# Side-chain swaps in a minibinder against LicB_2

The target is the LicB_2 protein from Weissella.

Target sequence: MAEKTIMLACAAGMSTSMLVKKMQDAAKAAGKDYEIFATSTSDVDEKLASSNKPDVVLLGPQVSYMKKEIQAKTDAAGVPLDVINMMDYGMMKGDNVLKTAEALIS

Starting binder sequence: SNKRLYRALFNGVLAMEVAAVKYGSIELAKKVKKDFRKFFLKNFPPEADKYLEKIEEIFDELIEMAKQ

Predicted structure:
């Protein structure tokens, strides 16, 4: 059973899947039991209402224009939100993205 | 100071996603990789070559994932 759940919301599938894998590797290396997954920005409402409700949502930088809209949904659910910075996404810095998520959960 | 570099790297990944995944074209993906290399070497100094090497590895991984 995962200690915390981290959700990425993005438009791109395969590059985001690679970033998620890098985050999972970093969590395992740090001894953290996290569930980490990605979803489409169109599915954010569904995931926030689900039995697998995330403890934090991170937006891919390519959908940063949706931040205000998604923030309204995450605020209503009591879930923190931030946007993944471009360098961390582009260079697949899963450890940095994981640290961003952890700071928001605390 | 590094914002232009970060944006170029991010846009490279997005261009590869479009070519390899949205269009499903390995040929276009290889062209994106080649064109990005030419662009990067023209626009950034040799000190940035480590980022080019890393992003080309990321491109190759995306291309391989798209073949499956």
């Amino acid at each position: 059973m995962a200690e915390k759940t981290i959700m990425l919301a993005c438009a791109a599938g395969m590059s985001t899947s690679m970033l998620v894998k890098k985050m999972q590797d970093a969590a395992k290396a740090a001894g953290k039991d996290y569930e980490i997954f990605a979803t489409s920005t169109s599915d954010v409402d569904e995931k926030l209402a689900s039995s697998n409700k995330p403890d934090v949502v991170l937006l891919g930088p390519q959908v940063s224009y949706m931040k205000k809209e998604i923030q309204a949904k995450t605020d209503a659910a009591g879930v923190p939100l931030d946007v993944i910075n471009m360098m961390d996404y582009g260079m697949m810095k899963g450890d940095n993205v994981l640290k961003t998520a952890e700071a928001l959960i605390s | 100071s590094n914002k232009r570099l970060y944006r170029a790297l991010f846009n490279g990944v997005l261009a590869m996603e479009v070519a390899a995944v949205k269009y499903g074209s390995i040929e276009l993906a290889k062209k994106v990789k080649k064109d990005f290399r030419k662009f990067f070497l023209k626009n950034f100094p040799p000190e940035a070559d480590k980022y080019l090497e890393k992003i080309e590895e990321i491109f190759d991984e995306l291309i391989e994932m798209a073949k499956q």

All structures and binding outcomes described here were predicted by computation, not measured.

## 1. Glu17 to Asp

The first variant changed binder Glu17 to Asp, and the predicted verdict was a large benefit. From helix 1, the glutamate had hydrogen-bonded to the backbone of target Met14 and Ser15, and to the Ser15 side chain. Aspartate kept those bonds and also packed against target Gly13 and Ser15. Being a methylene shorter, it probably held the carboxylate in place with a closer fit and less freedom to lose. This variant became the parent.

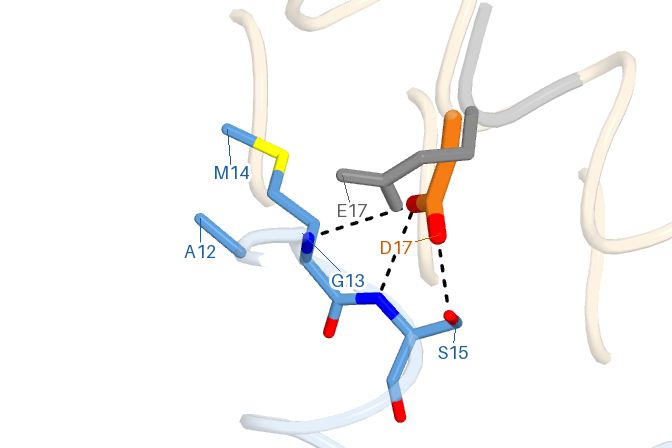
Binder Glu17 (gray) to Asp (orange), with target Ala12, Gly13, Met14 and Ser15 in blue. Each close-up shows one of several predicted models, with close polar atoms joined by dashes; a bond that most other predictions lack is treated as absent in the text.

## 2. Val13 to Ile

With Val13 changed to Ile, the binder was expected to bind about as well as before. Both side chains reached from helix 1 to target Gly90, and binder Ile55 picked up a contact with target Met91. The site apparently had room for an extra carbon but little use for it. The parent kept valine.

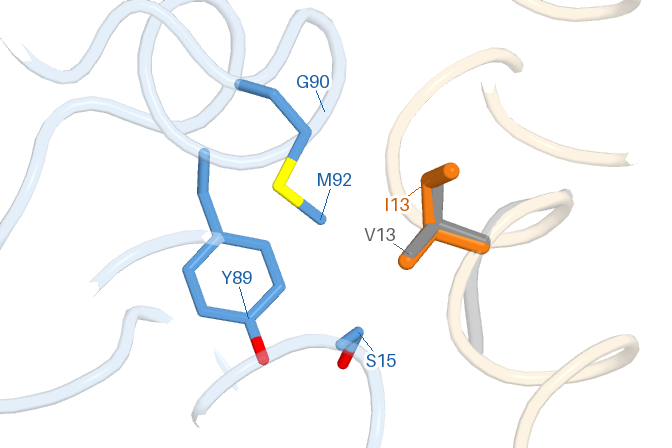
Binder Val13 to Ile, with target Ser15, Tyr89, Gly90 and Met92.

## 3. Leu62 to Met

Swapping binder Leu62 to Met moved predicted binding in neither direction to speak of. Leucine, on helix 3, lay against target Met14, Ser15 and Met18, while methionine touched only Met14 and Ser15. A flexible hydrophobic chain of similar size seemed an adequate substitute, even without the Met18 contact. Leucine stayed.

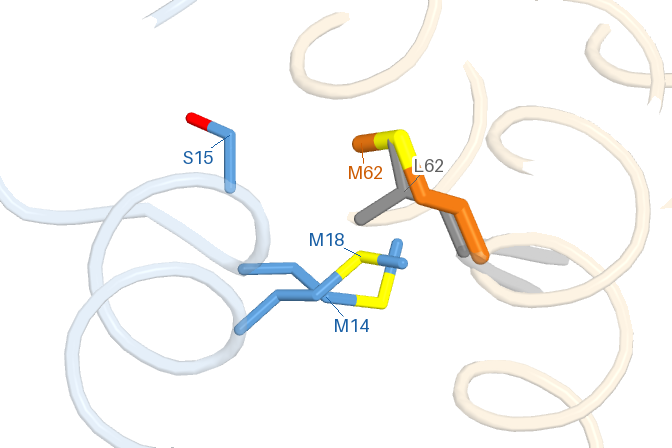
Binder Leu62 to Met, with target Met14, Ser15 and Met18.

## 4. Phe10 to Tyr

The binder carrying Phe10 to Tyr underperformed the parent in the predictions. The helix 1 ring still sat against target Pro61, Gln62, Met86 and Tyr89, and tyrosine added hydrogen bonds to the backbone and side chain of Gln62. The contacts alone therefore did not explain the loss. Possibly the new bonds failed to repay the cost of stripping water from the hydroxyl. Phenylalanine was retained.

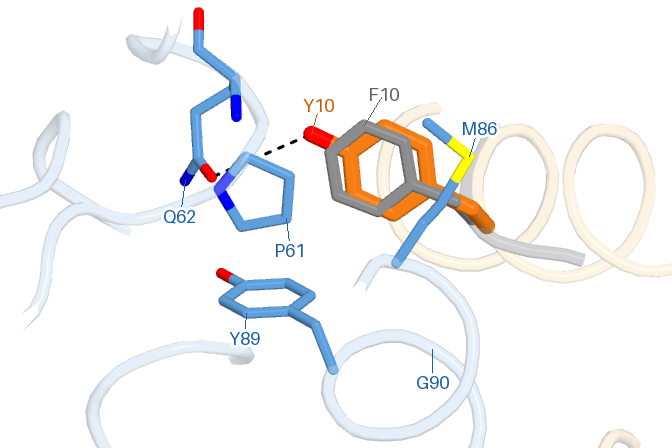
Binder Phe10 to Tyr, with target Pro61, Gln62, Met86, Tyr89 and Gly90.

## 5. Leu62 to Gln

For binder Leu62 to Gln, the computed verdict was strongly detrimental. Glutamine kept the contact with target Met18 but gave up Met14 and Ser15, and binder Asp17 lost its hydrogen bond to the Met14 backbone. A polar amide was probably a poor partner for these methionines, and the disturbance appeared to spread to helix 1. The swap was dropped.

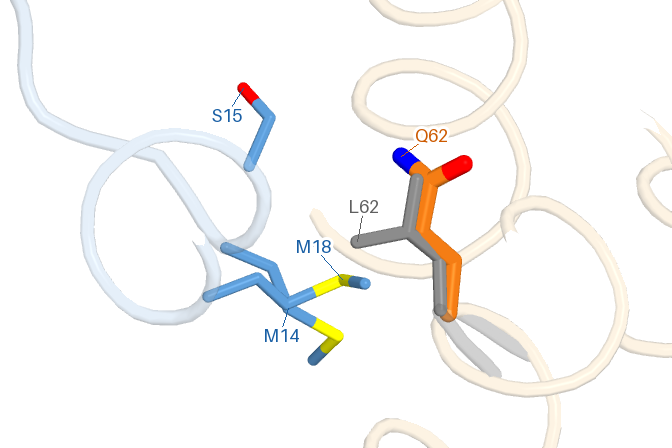
Binder Leu62 to Gln, with target Met14, Ser15 and Met18.

## 6. Leu62 to Ile

With Leu62 changed to Ile, the binder was predicted to bind less well. Isoleucine reached target Met14 and Met18 but not Ser15, and binder Leu9 lost touch with target Met87. Since the two isomers are similarly hydrophobic, shape was the likely cause: isoleucine branches at the beta carbon, putting its bulk nearer the helix backbone. The parent was unchanged.

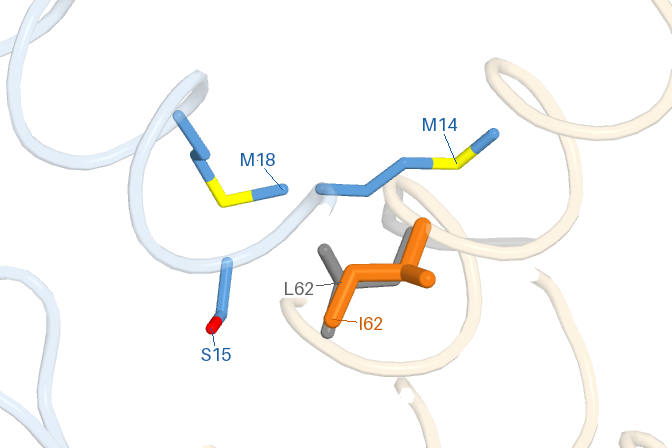
Binder Leu62 to Ile, with target Met14, Ser15 and Met18.

## 7. Leu9 to His

Swapping binder Leu9 to His sent predicted binding sharply downward. In the parent, this helix 1 leucine rested against target Met87 and Met91. Histidine kept Met91, touched Gly90 and hydrogen-bonded to its backbone, but lost Met87. The new bond seemed poor compensation for putting a polar ring where an aliphatic chain had met the methionines. Leucine remained.

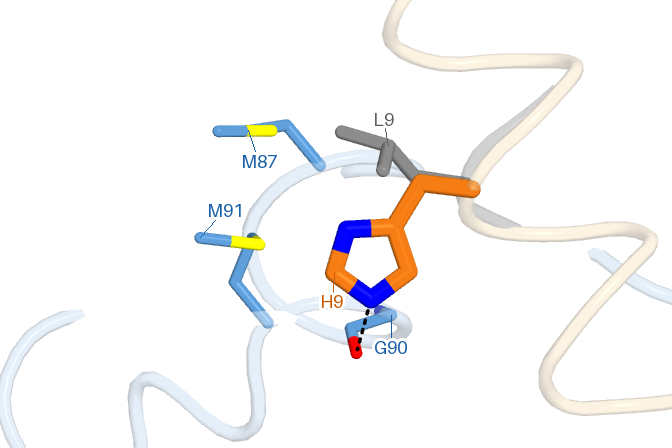
Binder Leu9 to His, with target Met87, Gly90 and Met91.

## 8. Leu9 to Tyr

Set against the parent, the binder with Leu9 to Tyr fell far behind in predicted binding. The complex could not be modelled reliably, so there were no new contacts to compare with leucine's packing on target Met87 and Met91. A large, rigid ring with a polar tip may simply not have fitted there. The variant was set aside.

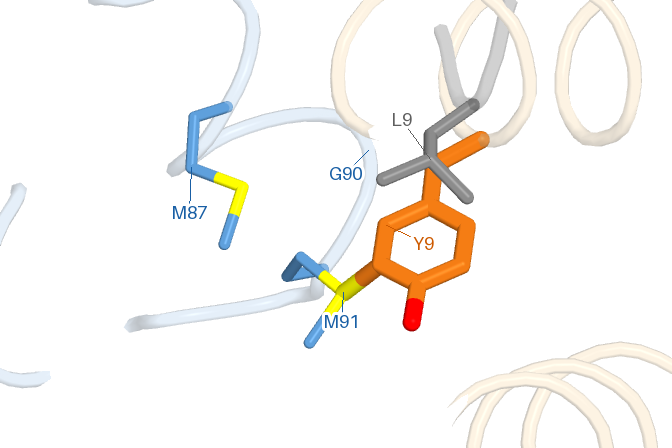
Binder Leu9 to Tyr, with target Met87, Gly90 and Met91.

## 9. Leu14 to Pro

The calculations judged binder Leu14 to Pro severely detrimental. Leucine had touched target Gln62, whereas the variant had no trustworthy placement on the target. Proline lacks the amide hydrogen needed within a helix, so it plausibly distorted helix 1, which also presented Phe10 and Asp17. The parent kept Leu14.

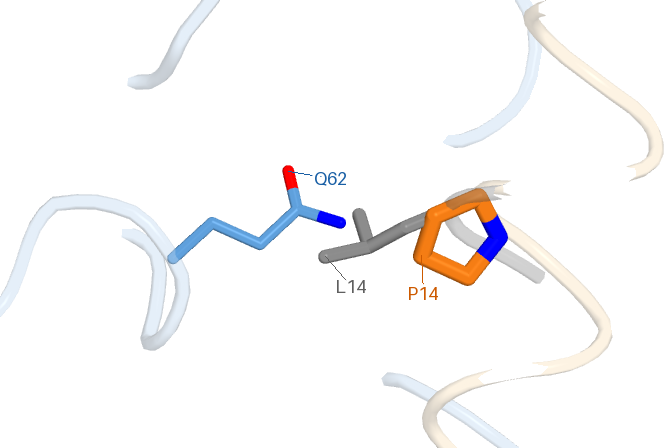
Binder Leu14 to Pro, with target Gln62.

## 10. Met65 to Leu

With Met65 changed to Leu, the binder was expected to hold the target more weakly. Both residues reached from helix 3 to target Met14 and Met18, so the contacts offered no clear explanation. Methionine's longer, unbranched chain may have followed that surface more closely. It stayed in the parent.

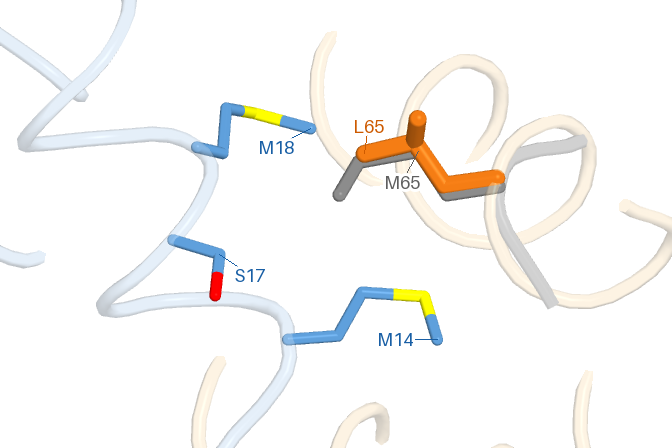
Binder Met65 to Leu, with target Met14, Ser17 and Met18.

## 11. Ala20 to Leu

Swapping binder Ala20 to Leu moved predicted binding upward. Alanine, on helix 1, had made no consistent contact with the target, but leucine reached target Met14. That methionine already lay against binder helix 3, and the larger side chain probably covered more of its nonpolar surface. This variant, carrying Asp17 and Leu20, became the parent.

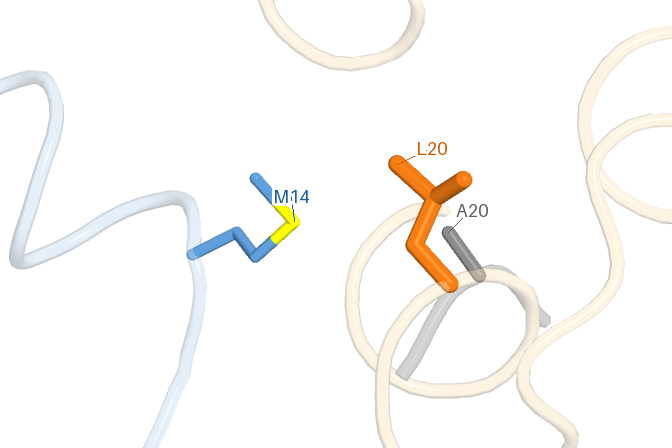
Binder Ala20 to Leu, with target Met14.

## 12. Leu62 to Arg

The binder carrying Leu62 to Arg greatly underperformed the new parent in the predictions. Leucine in that parent contacted target Met14 and Met18, while the arginine variant yielded no dependable bound structure. A long, charged side chain would presumably be costly to bury among methionines, in keeping with the glutamine result. The swap was not kept.

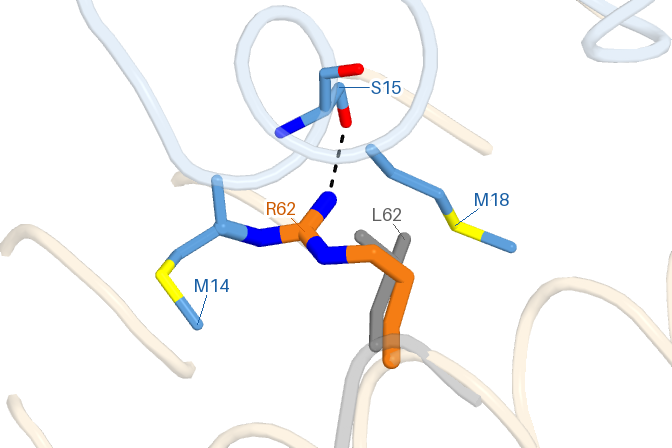
Binder Leu62 to Arg, with target Met14, Ser15 and Met18.

## 13. Leu62 to Val

For binder Leu62 to Val, the predicted verdict was a large loss. Valine still touched target Met14 and Met18, so a change of partners could not account for it. Beta-branched like isoleucine but smaller, it probably filled the space even less well. Together, the swaps here suggested a need for a nonpolar chain with leucine's reach and no beta branch. Leucine stayed.

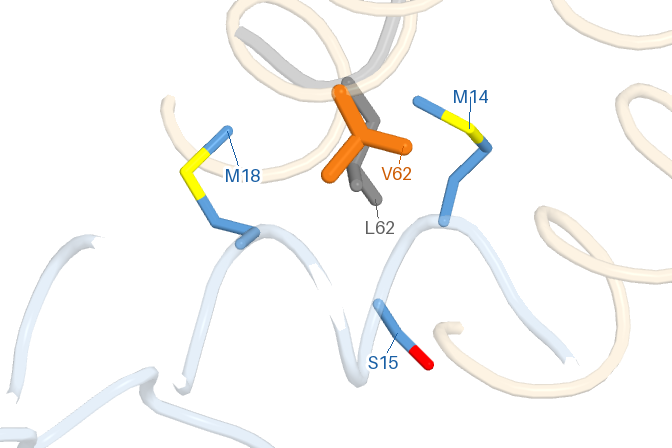
Binder Leu62 to Val, with target Met14, Ser15 and Met18.

## 14. Tyr6 to Trp

With Tyr6 changed to Trp, the binder was predicted to bind about equally well. Either ring, near the start of helix 1, leaned on target Met87. The larger aromatic surface found no new partner and apparently added nothing useful, so the swap was not carried forward.

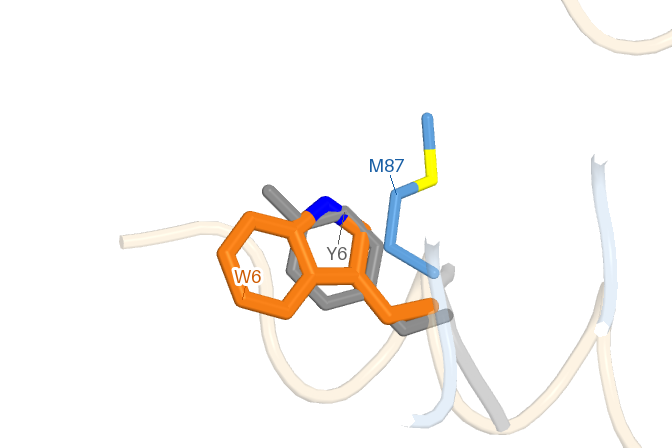
Binder Tyr6 to Trp, with target Met87.

## 15. Leu20 to Lys

Swapping binder Leu20 to Lys drove computed binding steeply downward. Lysine still lay against target Met14, as leucine had, but neighbouring binder Val21 lost its own contact with that residue. The likely trouble was a charge beside the hydrophobic cluster, together with poorer coverage of the methionine. The parent retained Leu20.

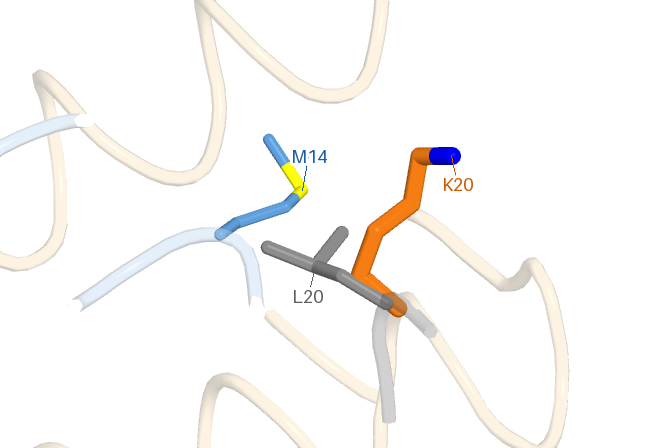
Binder Leu20 to Lys, with target Met14.

## 16. Tyr6 to Ala

The binder carrying Tyr6 to Ala outperformed the parent in predicted binding. Alanine preserved the contact with target Met87, and binder Leu5 now reached that residue too. Removing the ring may have let Met87 settle closer to helix 1, which would also fit the lack of change when one bulky ring replaced another. Ala6 joined Asp17 and Leu20 in the parent.

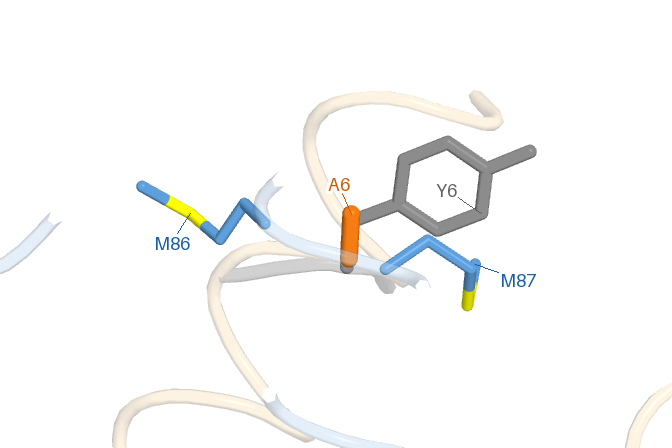
Binder Tyr6 to Ala, with target Met86 and Met87.

## 17. Arg7 to Lys

The calculations judged binder Arg7 to Lys essentially inconsequential. Both side chains extended from helix 1 to target Met86. Each offers an aliphatic stem and a positive tip, which probably made them interchangeable here. Arginine was kept.

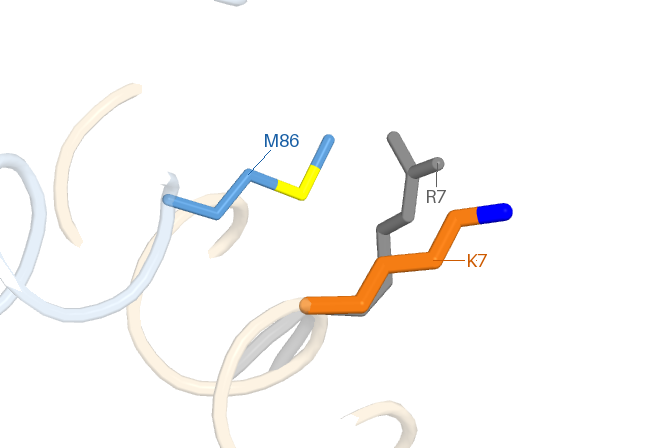
Binder Arg7 to Lys, with target Met86.

## The final design and what the predictions favor

The best design was variant 16, which combined Glu17 to Asp, Ala20 to Leu and Tyr6 to Ala. It was predicted to bind far better than the starting binder, and its interface was modelled with confidence.

Final binder sequence: SNKRLARALFNGVLAMDVALVKYGSIELAKKVKKDFRKFFLKNFPPEADKYLEKIEEIFDELIEMAKQ

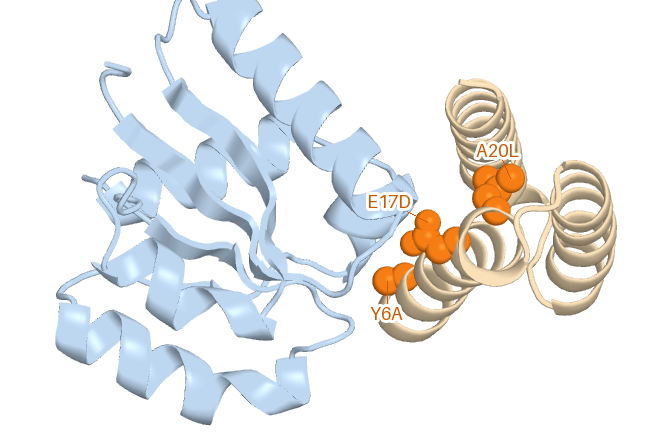
The final complex, with the target in pale blue, the binder in pale orange and the changed side chains Ala6, Asp17 and Leu20 as orange spheres.

The predictions favor a largely hydrophobic face on binder helices 1 and 3, fitted to the target's methionines around a compact polar anchor. That anchor is binder position 17, where aspartate is much preferred to glutamate for bonding to the backbone of target Met14 and Ser15 and to the Ser15 hydroxyl.

Around target Met14 and Met18, they favor leucine at binder position 20, leucine or methionine at 62, and methionine at 65. Around target Met87, Gly90 and Met91, they favor a small residue such as alanine at binder position 6, leucine at 9, and valine or isoleucine at 13. Between these patches, binder Phe10 suits the surface formed by target Pro61, Gln62, Met86 and Tyr89, while arginine or lysine serves at binder position 7. The final model also places binder Ile58 against target Met91 and Met92, and binder Glu61 in a salt bridge with target Lys22, although neither position was varied.

The predictions argue against positive charge at binder positions 20 and 62, an amide or beta branching at 62, polar rings at 9, a ring hydroxyl at 10, and proline within helix 1. Outside the anchor, they favor well-fitted nonpolar packing over additional hydrogen bonds.